Interviewer: Which surface of the target does this binder cover?

Designer: The target is a methyltransferase domain-containing protein from the TACK group. The binder, an 85-residue minibinder, lays its strands across a helical face and reaches the neighbouring loops and a strand. All structures and effects here come from computational prediction, not measurement.

Interviewer: Here is the target sequence: MFIAPFVPSPSLVVAYMLKLADLKSGEVLFDMGAGDGRTVIMAAKAFGARGVGIELREDLAKKAMGSIHESGLDDRVTIVNDDMFNVNLTAADVVYLYLTTSANEKIKPKLERDLKKGARVVSHDYEVVGWHPEKIETFCENPQLGYPSHTIYLYRKT

And the starting binder: MKRVNVNGVDFILIKSKDSKGNIYYSQIASLRYDGKIILFLQIYDEKKNLLEEHATLPPISEKELEKYTKLMEEMIDEFIKEVSQ

Co-folded model of the target and the binder:
Amino acid sequence: MFIAPFVPSPSLVVAYMLKLADLKSGEVLFDMGAGDGRTVIMAAKAFGARGVGIELREDLAKKAMGSIHESGLDDRVTIVNDDMFNVNLTAADVVYLYLTTSANEKIKPKLERDLKKGARVVSHDYEVVGWHPEKIETFCENPQLGYPSHTIYLYRKT
Amino acid sequence: MKRVNVNGVDFILIKSKDSKGNIYYSQIASLRYDGKIILFLQIYDEKKNLLEEHATLPPISEKELEKYTKLMEEMIDEFIKEVSQ
Repeated sequence: MFIAPFVPSPSLVVAYMLKLADLKSGEVLFDMGAGDGRTVIMAAKAFGARGVGIELREDLAKKAMGSIHESGLDDRVTIVNDDMFNVNLTAADVVYLYLTTSANEKIKPKLERDLKKGARVVSHDYEVVGWHPEKIETFCENPQLGYPSHTIYLYRKT
Repeated sequence: MKRVNVNGVDFILIKSKDSKGNIYYSQIASLRYDGKIILFLQIYDEKKNLLEEHATLPPISEKELEKYTKLMEEMIDEFIKEVSQ
């Protein structure tokens, strides 16, 4: 079982990534490695979407569940405390990745198998090797400085 | 959800409701300025009290920032009126 370290995407980066993925109200966002739940909470609050956060670490999953409850989002956001390889992705409209390239390689066959036509995959900093991105964008919280710089890869299941 | 482009600014505006029935309004405004993405995110409660605000540090003058701020105020006011119907 591969476990990626928890390094959260900054909130502005999450917002931009979900905008780039064209996340629509009522669509379902899956976060592969939900951490503290910020991505699925953003999806619900700012995009009117539903969220499924998958988190292997029980301590992080419980923290995320608490944040969802405090935000009043229990009816739209779910945290699944499980290995992402065990979770069915057929319902996903958008999959959010902030993993390593190695982890992306391991999950790639599952994404290819489970994702419905038209689903989008948006990845923070790390490509899915062998896939052709629909877009590659650079985003900076402080554009004048040019750093920290984030590379965002957008893919679409055809 | 409302998606519009006004004066080169992309807006995403949403009315949402939490599990207790509280209503929230959110607005994402984004634009490309000098090749760079500038993004603003605001979340308001039903009474239009600002609950959350996130913004890039824009490479623009205070006068230009004031222009975008006013546009965002107009857009959220219009949206709230439109969906409160």

Binder R32 forms a salt bridge with target E137, I37 rests on target Y16 and F139, and I43 on target K45. Can I order R32Y+I37M+I43L without losing binding?

Designer: No, predicted binding drops. M37 keeps both aromatic partners, but Y32 only grazes target Y16 and E137, and L43 hardly reaches K45. Binder S26 also loses its hydrogen bond to the K45 backbone. The missing salt bridge may contribute, though the mutations aren't separated.

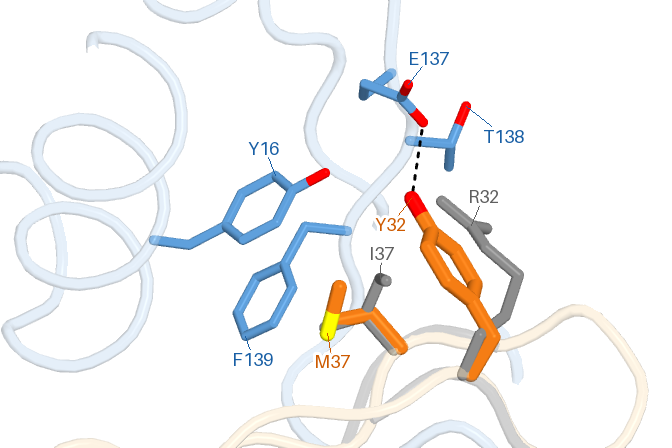
I37M and R32Y near target Y16, E137 and F139, with old side chains gray, new ones orange and target residues blue. Here and below, any dashes link polar atoms that lie close in one sampled model; a bond that most other predictions lack is treated as absent in the text.

Interviewer: Binder S19 hydrogen-bonds to the backbone of target G72 and touches D75. How does S19H+R32A+I37M affect recognition?

Designer: Predicted recognition suffers badly. No reliable pose emerges, so there are no new contacts to read. Replacing polar partners at two separate sites may be too costly.

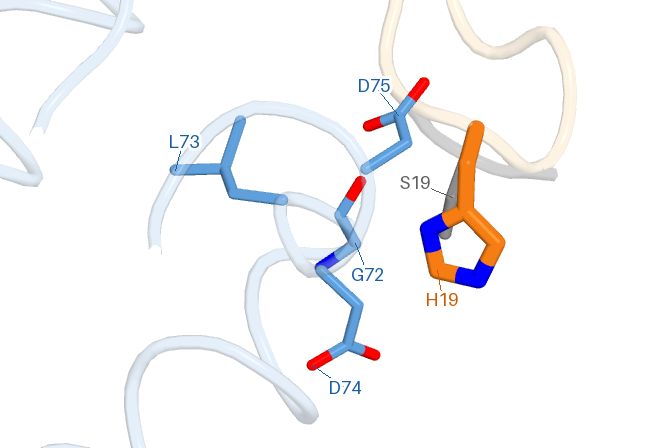
S19H beside target G72, L73, D74 and D75.

Interviewer: Binder S30 touches target K19, while L57 shares a backbone hydrogen bond with target E141 and touches N142. How does S30N+I37V+L57R alter the interaction?

Designer: The modelled interaction is diminished. All three positions keep their partners, and N30 adds a hydrogen bond to K19. However, binder R3 now lies near that like-charged lysine, binder M1 leaves target F47, and binder S26 loses its hydrogen bond, so the cost may be indirect.

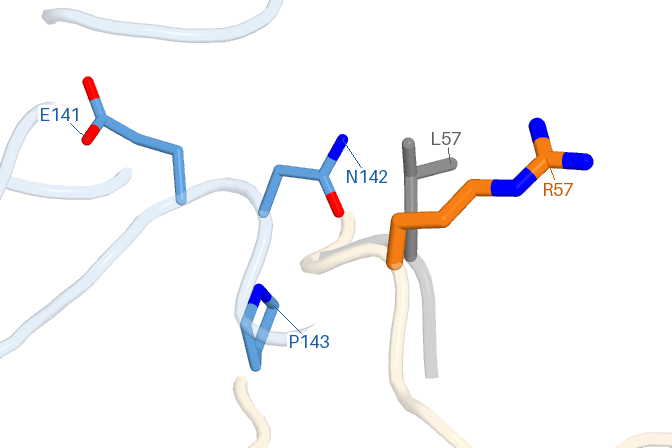
L57R with target E141, N142 and P143.

Interviewer: Binder R3 pairs with target D22 and bonds to the L23 backbone. Binder K36 touches target P143, and T56 covers target F139, E141 and P143. Does R3S+K36Y+T56I improve affinity?

Designer: No, predicted affinity drops sharply, and the binder can't be placed with confidence. Serine cannot keep the salt bridge, which is one possible cause among the three changes.

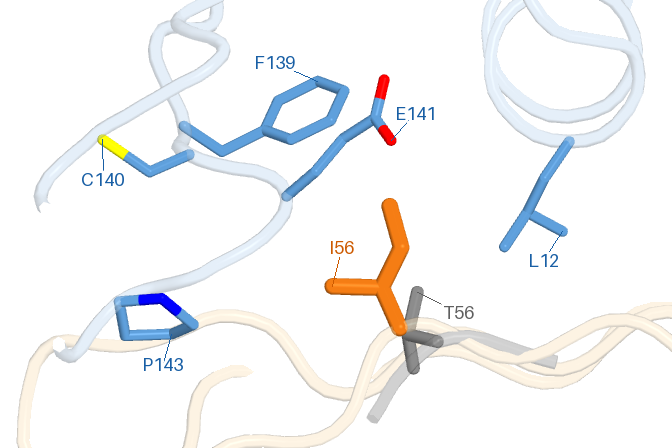
T56I near target L12, F139, E141 and P143.

Interviewer: Summarise the consequence of I37V alone, at the contact with target Y16 and F139.

Designer: Essentially unaltered predicted binding. Valine still meets both rings, so isoleucine's extra carbon seems dispensable. The starting design remains the parent.

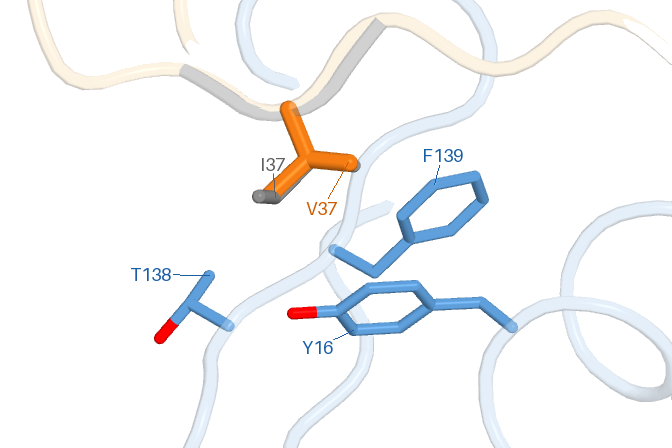
I37V with target Y16, T138 and F139.

Interviewer: Binder I14 lies against target F47, H54 against target L12, and T56 against the F139 patch. Can I order I14L+H54N+T56D without losing binding?

Designer: No, binding is expected to fall. L14 adds target A46 and G48, and N54 keeps L12. D56 bonds to the backbone of target N142 but leaves F139, and binder L57 loses its contacts. A carboxylate may suit that aromatic patch poorly, but it isn't isolated here.

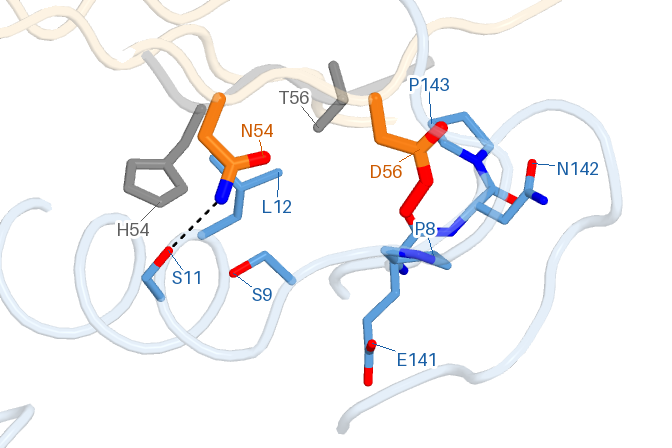
T56D and H54N near target L12, E141, N142 and P143.

Interviewer: Binder S26 hydrogen-bonds to the backbone of target K45. What does S26E do to recognition?

Designer: Recognition suffers greatly in the prediction. Glutamate forms a salt bridge with K45, but the pose shifts: binder R3 loses its bridge to target D22, and binder M1 leaves target K24 and S25. The longer side chain probably doesn't fit where serine did, so one new ion pair costs contacts elsewhere.

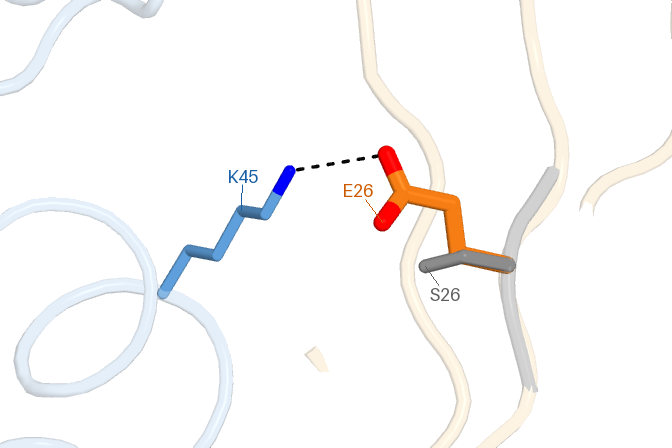
S26E and target K45, with the old binder laid onto the new pose.

Interviewer: State how H54N alone, at the contact with target L12, alters the interaction.

Designer: The computed interaction is weakened. Asparagine still touches L12, but the backbone bond between binder L57 and target E141 disappears. In this parent, histidine may help position that nearby binder loop.

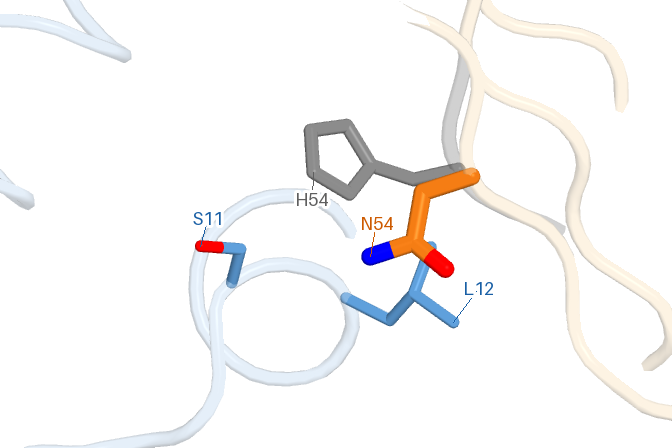
H54N beside target S11 and L12.

Interviewer: Back to binder I37, on target Y16 and F139. Does I37L improve affinity?

Designer: No, predicted affinity falls steeply. Leucine keeps both rings, yet binder S30, L39 and T56 lose contact with target K19, A15 and E141, respectively. Since valine is tolerated, I infer that branching at the beta carbon matters. It suits strands, and leucine branches one carbon further out.

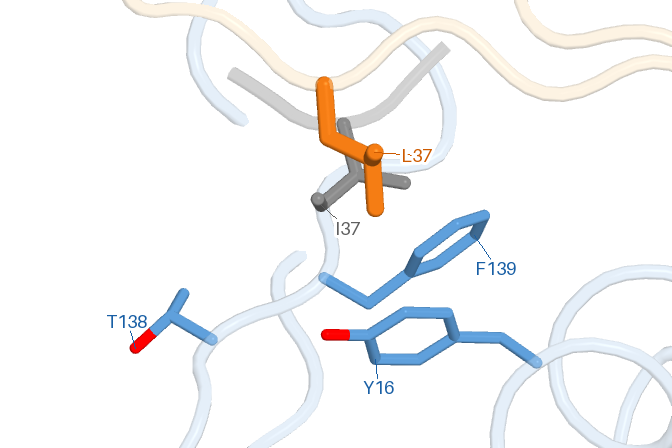
I37L with target Y16, T138 and F139.

Interviewer: Binder R3 holds target D22 and L23, N22 has no stable target contact, and H54 touches target L12. Summarise R3K+N22K+H54N.

Designer: Enhanced predicted binding, so this becomes the parent. K3 keeps the salt bridge but not the L23 bond, K22 has no steady partner, and N54 adds a hydrogen bond to target S9. Binder D10, S19 and Y24 gain packing against target K19, G72 and K45, respectively, although binder L57 again loses its backbone bond. H54N alone is unfavourable, so the gain presumably depends on one or both lysines.

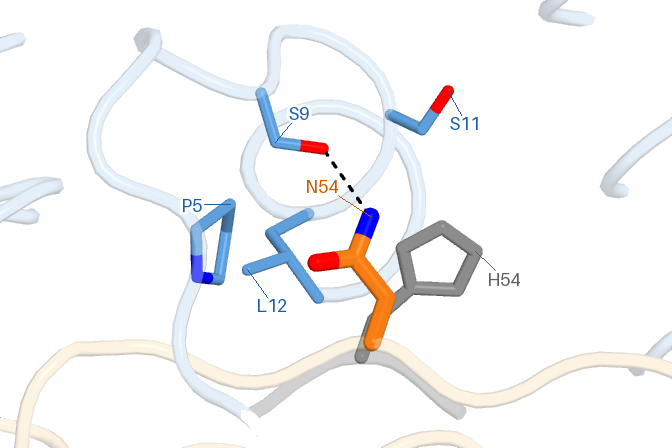
H54N among target P5, S9, S11 and L12.

Interviewer: In this parent, binder I14 touches target F47, the K17 backbone bonds to target R76, and I28 touches target A46 and F47. Can I order I14F+K17R+I28M without losing binding?

Designer: No, modelled binding declines. F14 trades F47 for target A46 and G48, R17 keeps the bond, and M28 spreads over target A15, K19 and F47. Binder S19 and Y24 lose their recently gained packing, so the changed hydrophobic shapes may seat the sheet less well.

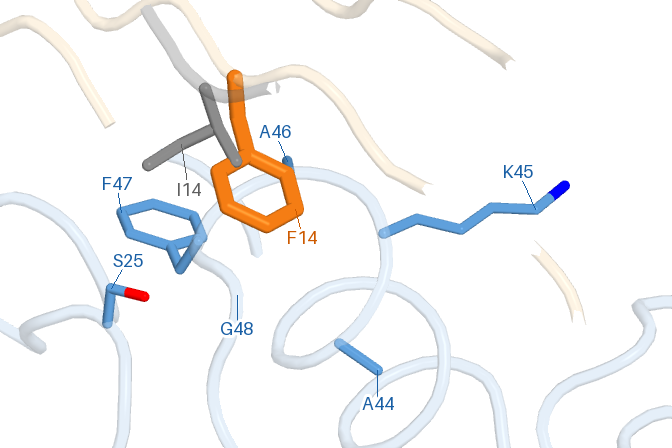
I14F near target A46, F47 and G48.

Interviewer: Besides K17's bond to target R76, binder D18 touches target G72, and L57 touches target N142. How does K17I+D18E+L57A affect recognition?

Designer: Predicted recognition suffers. E18 bonds to the G72 backbone and A57 restores the backbone bond with target E141, but I17 scarcely reaches R76, and binder S19, Y24 and I28 each lose some packing. Added hydrogen bonds apparently don't make up for those losses.

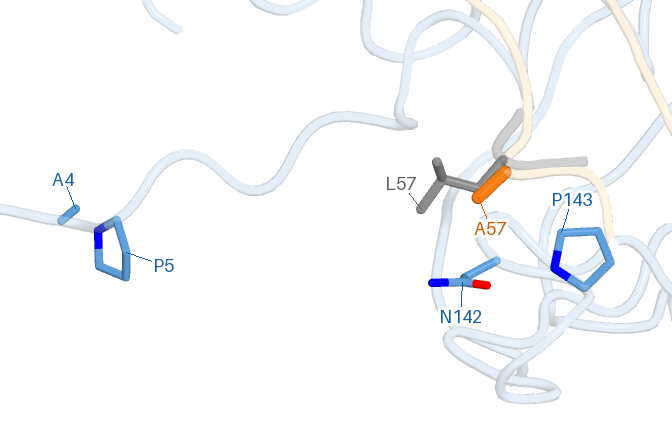
L57A with target A4, P5, N142 and P143.

Interviewer: Binder T56 now rests on target F139 and P143. How does T56A alter the interaction?

Designer: It leaves the predicted interaction about the same, and the parent stays. Alanine keeps both partners and adds target E141, while nearby contacts reshuffle. Threonine's hydroxyl seems unnecessary.

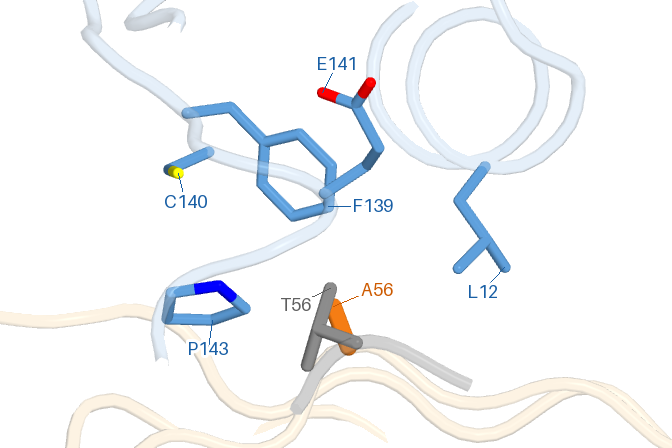
T56A near target F139, E141 and P143.

Interviewer: Binder L41 lies against target M42, I37 against target Y16 and F139, and L57 against target N142. Does I37R+L41M+L57V improve affinity?

Designer: No, computed affinity drops heavily, with no dependable pose. A long, charged side chain at position 37 is a plausible cause, given that even leucine fares poorly there, but the other mutations may contribute.

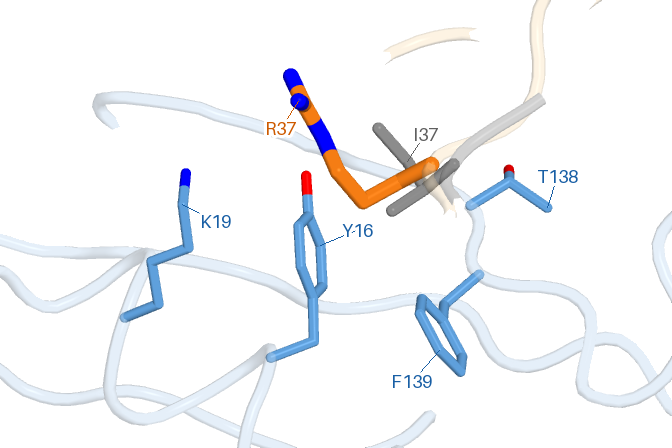
I37R near target Y16, K19 and F139, with the variant laid onto the earlier design's pose.

Interviewer: Summarise I14S, which replaces an isoleucine touching target F47.

Designer: Predicted binding is roughly unaltered, so the parent keeps isoleucine. Serine only brushes target K45 through G48, suggesting that this hydrophobic contact contributes little.

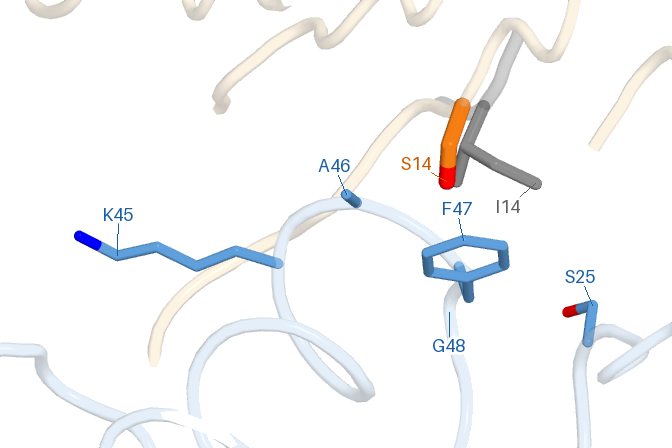
I14S beside target K45, A46, F47 and G48.

Interviewer: Binder D10 forms a salt bridge with target K19, S19 bonds to target G72, and Y24 leans on target K45. Can I order D10N+S19P+Y24M without losing binding?

Designer: No, binding is predicted to fall a long way. N10 and M24 hardly reach their partners, and P19 touches G72 without hydrogen bonds. Proline has neither a backbone NH nor a hydroxyl, and asparagine lacks the charge, so several losses probably add up.

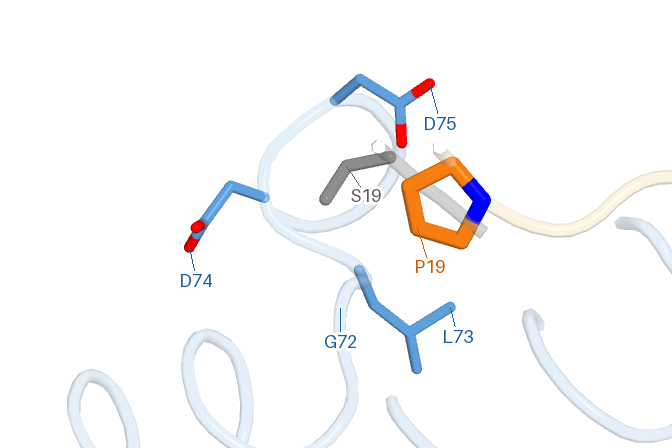
S19P beside target G72, L73, D74 and D75.

Interviewer: Binder Q42 has no lasting contact with the target. What does Q42K do to recognition?

Designer: Predicted recognition improves, and the mutation is kept. K42 has no steady partner either. Binder Y24 takes over the bond to the target K45 backbone from binder S26, which now touches target A46, while binder I28 leaves A46 and binder P58 loses a bond to target Q144. The effect may be indirect; the contacts don't clearly explain it.

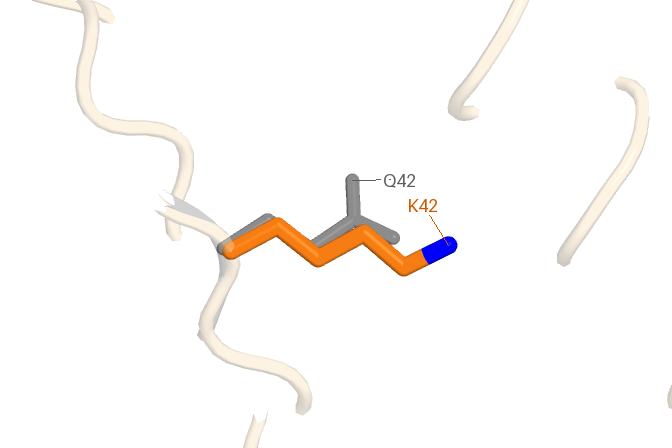
Q42K, with no target residue close enough to draw.

Interviewer: Which design is best overall?

Designer: The one carrying R3K+N22K+Q42K+H54N. It is predicted to bind far better than the start, with a confidently modelled interface.

Its sequence is: MKKVNVNGVDFILIKSKDSKGKIYYSQIASLRYDGKIILFLKIYDEKKNLLEENATLPPISEKELEKYTKLMEEMIDEFIKEVSQ

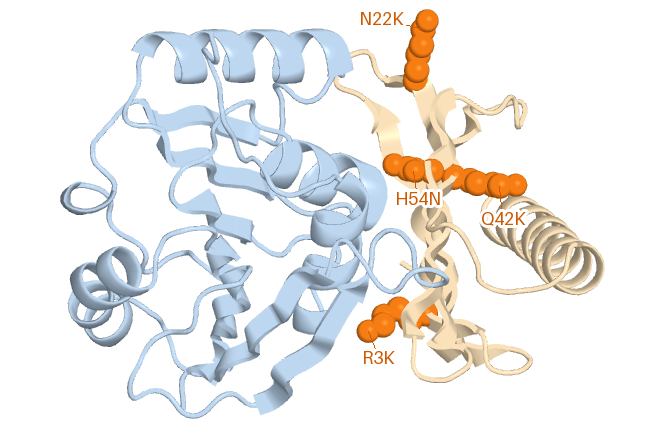
The whole final complex, with the target pale blue, the binder pale orange and side chains that differ from the start as orange spheres.

Interviewer: What does this target want from a binder?

Designer: The predictions favour a hydrophobic centre, with beta-branched isoleucine or valine at binder position 37 against target Y16 and F139. Binder I28, L39 and L41 continue that surface over target F47, A15 and M42, though none is varied alone.

Around it, the best design keeps complementary charges: binder K3, D10, R32 and E52 pair with target D22, K19, E137 and K45, respectively. It also keeps serine at binder 19 for the target G72 backbone, tyrosine at 24 for target K45, and a small serine at 26. Support for these polar positions, apart from 26, comes from combined mutations or contacts alone. Lysine at binder 42 is favoured despite making no steady contact, and N54 only alongside K3 and K22. Positions 14 and 56 tolerate smaller side chains.

The clearest things to avoid are leucine at 37 and glutamate at 26. Combinations that replace S19, remove the salt bridges or put a charge at 37 or 56 are also predicted to bind worse.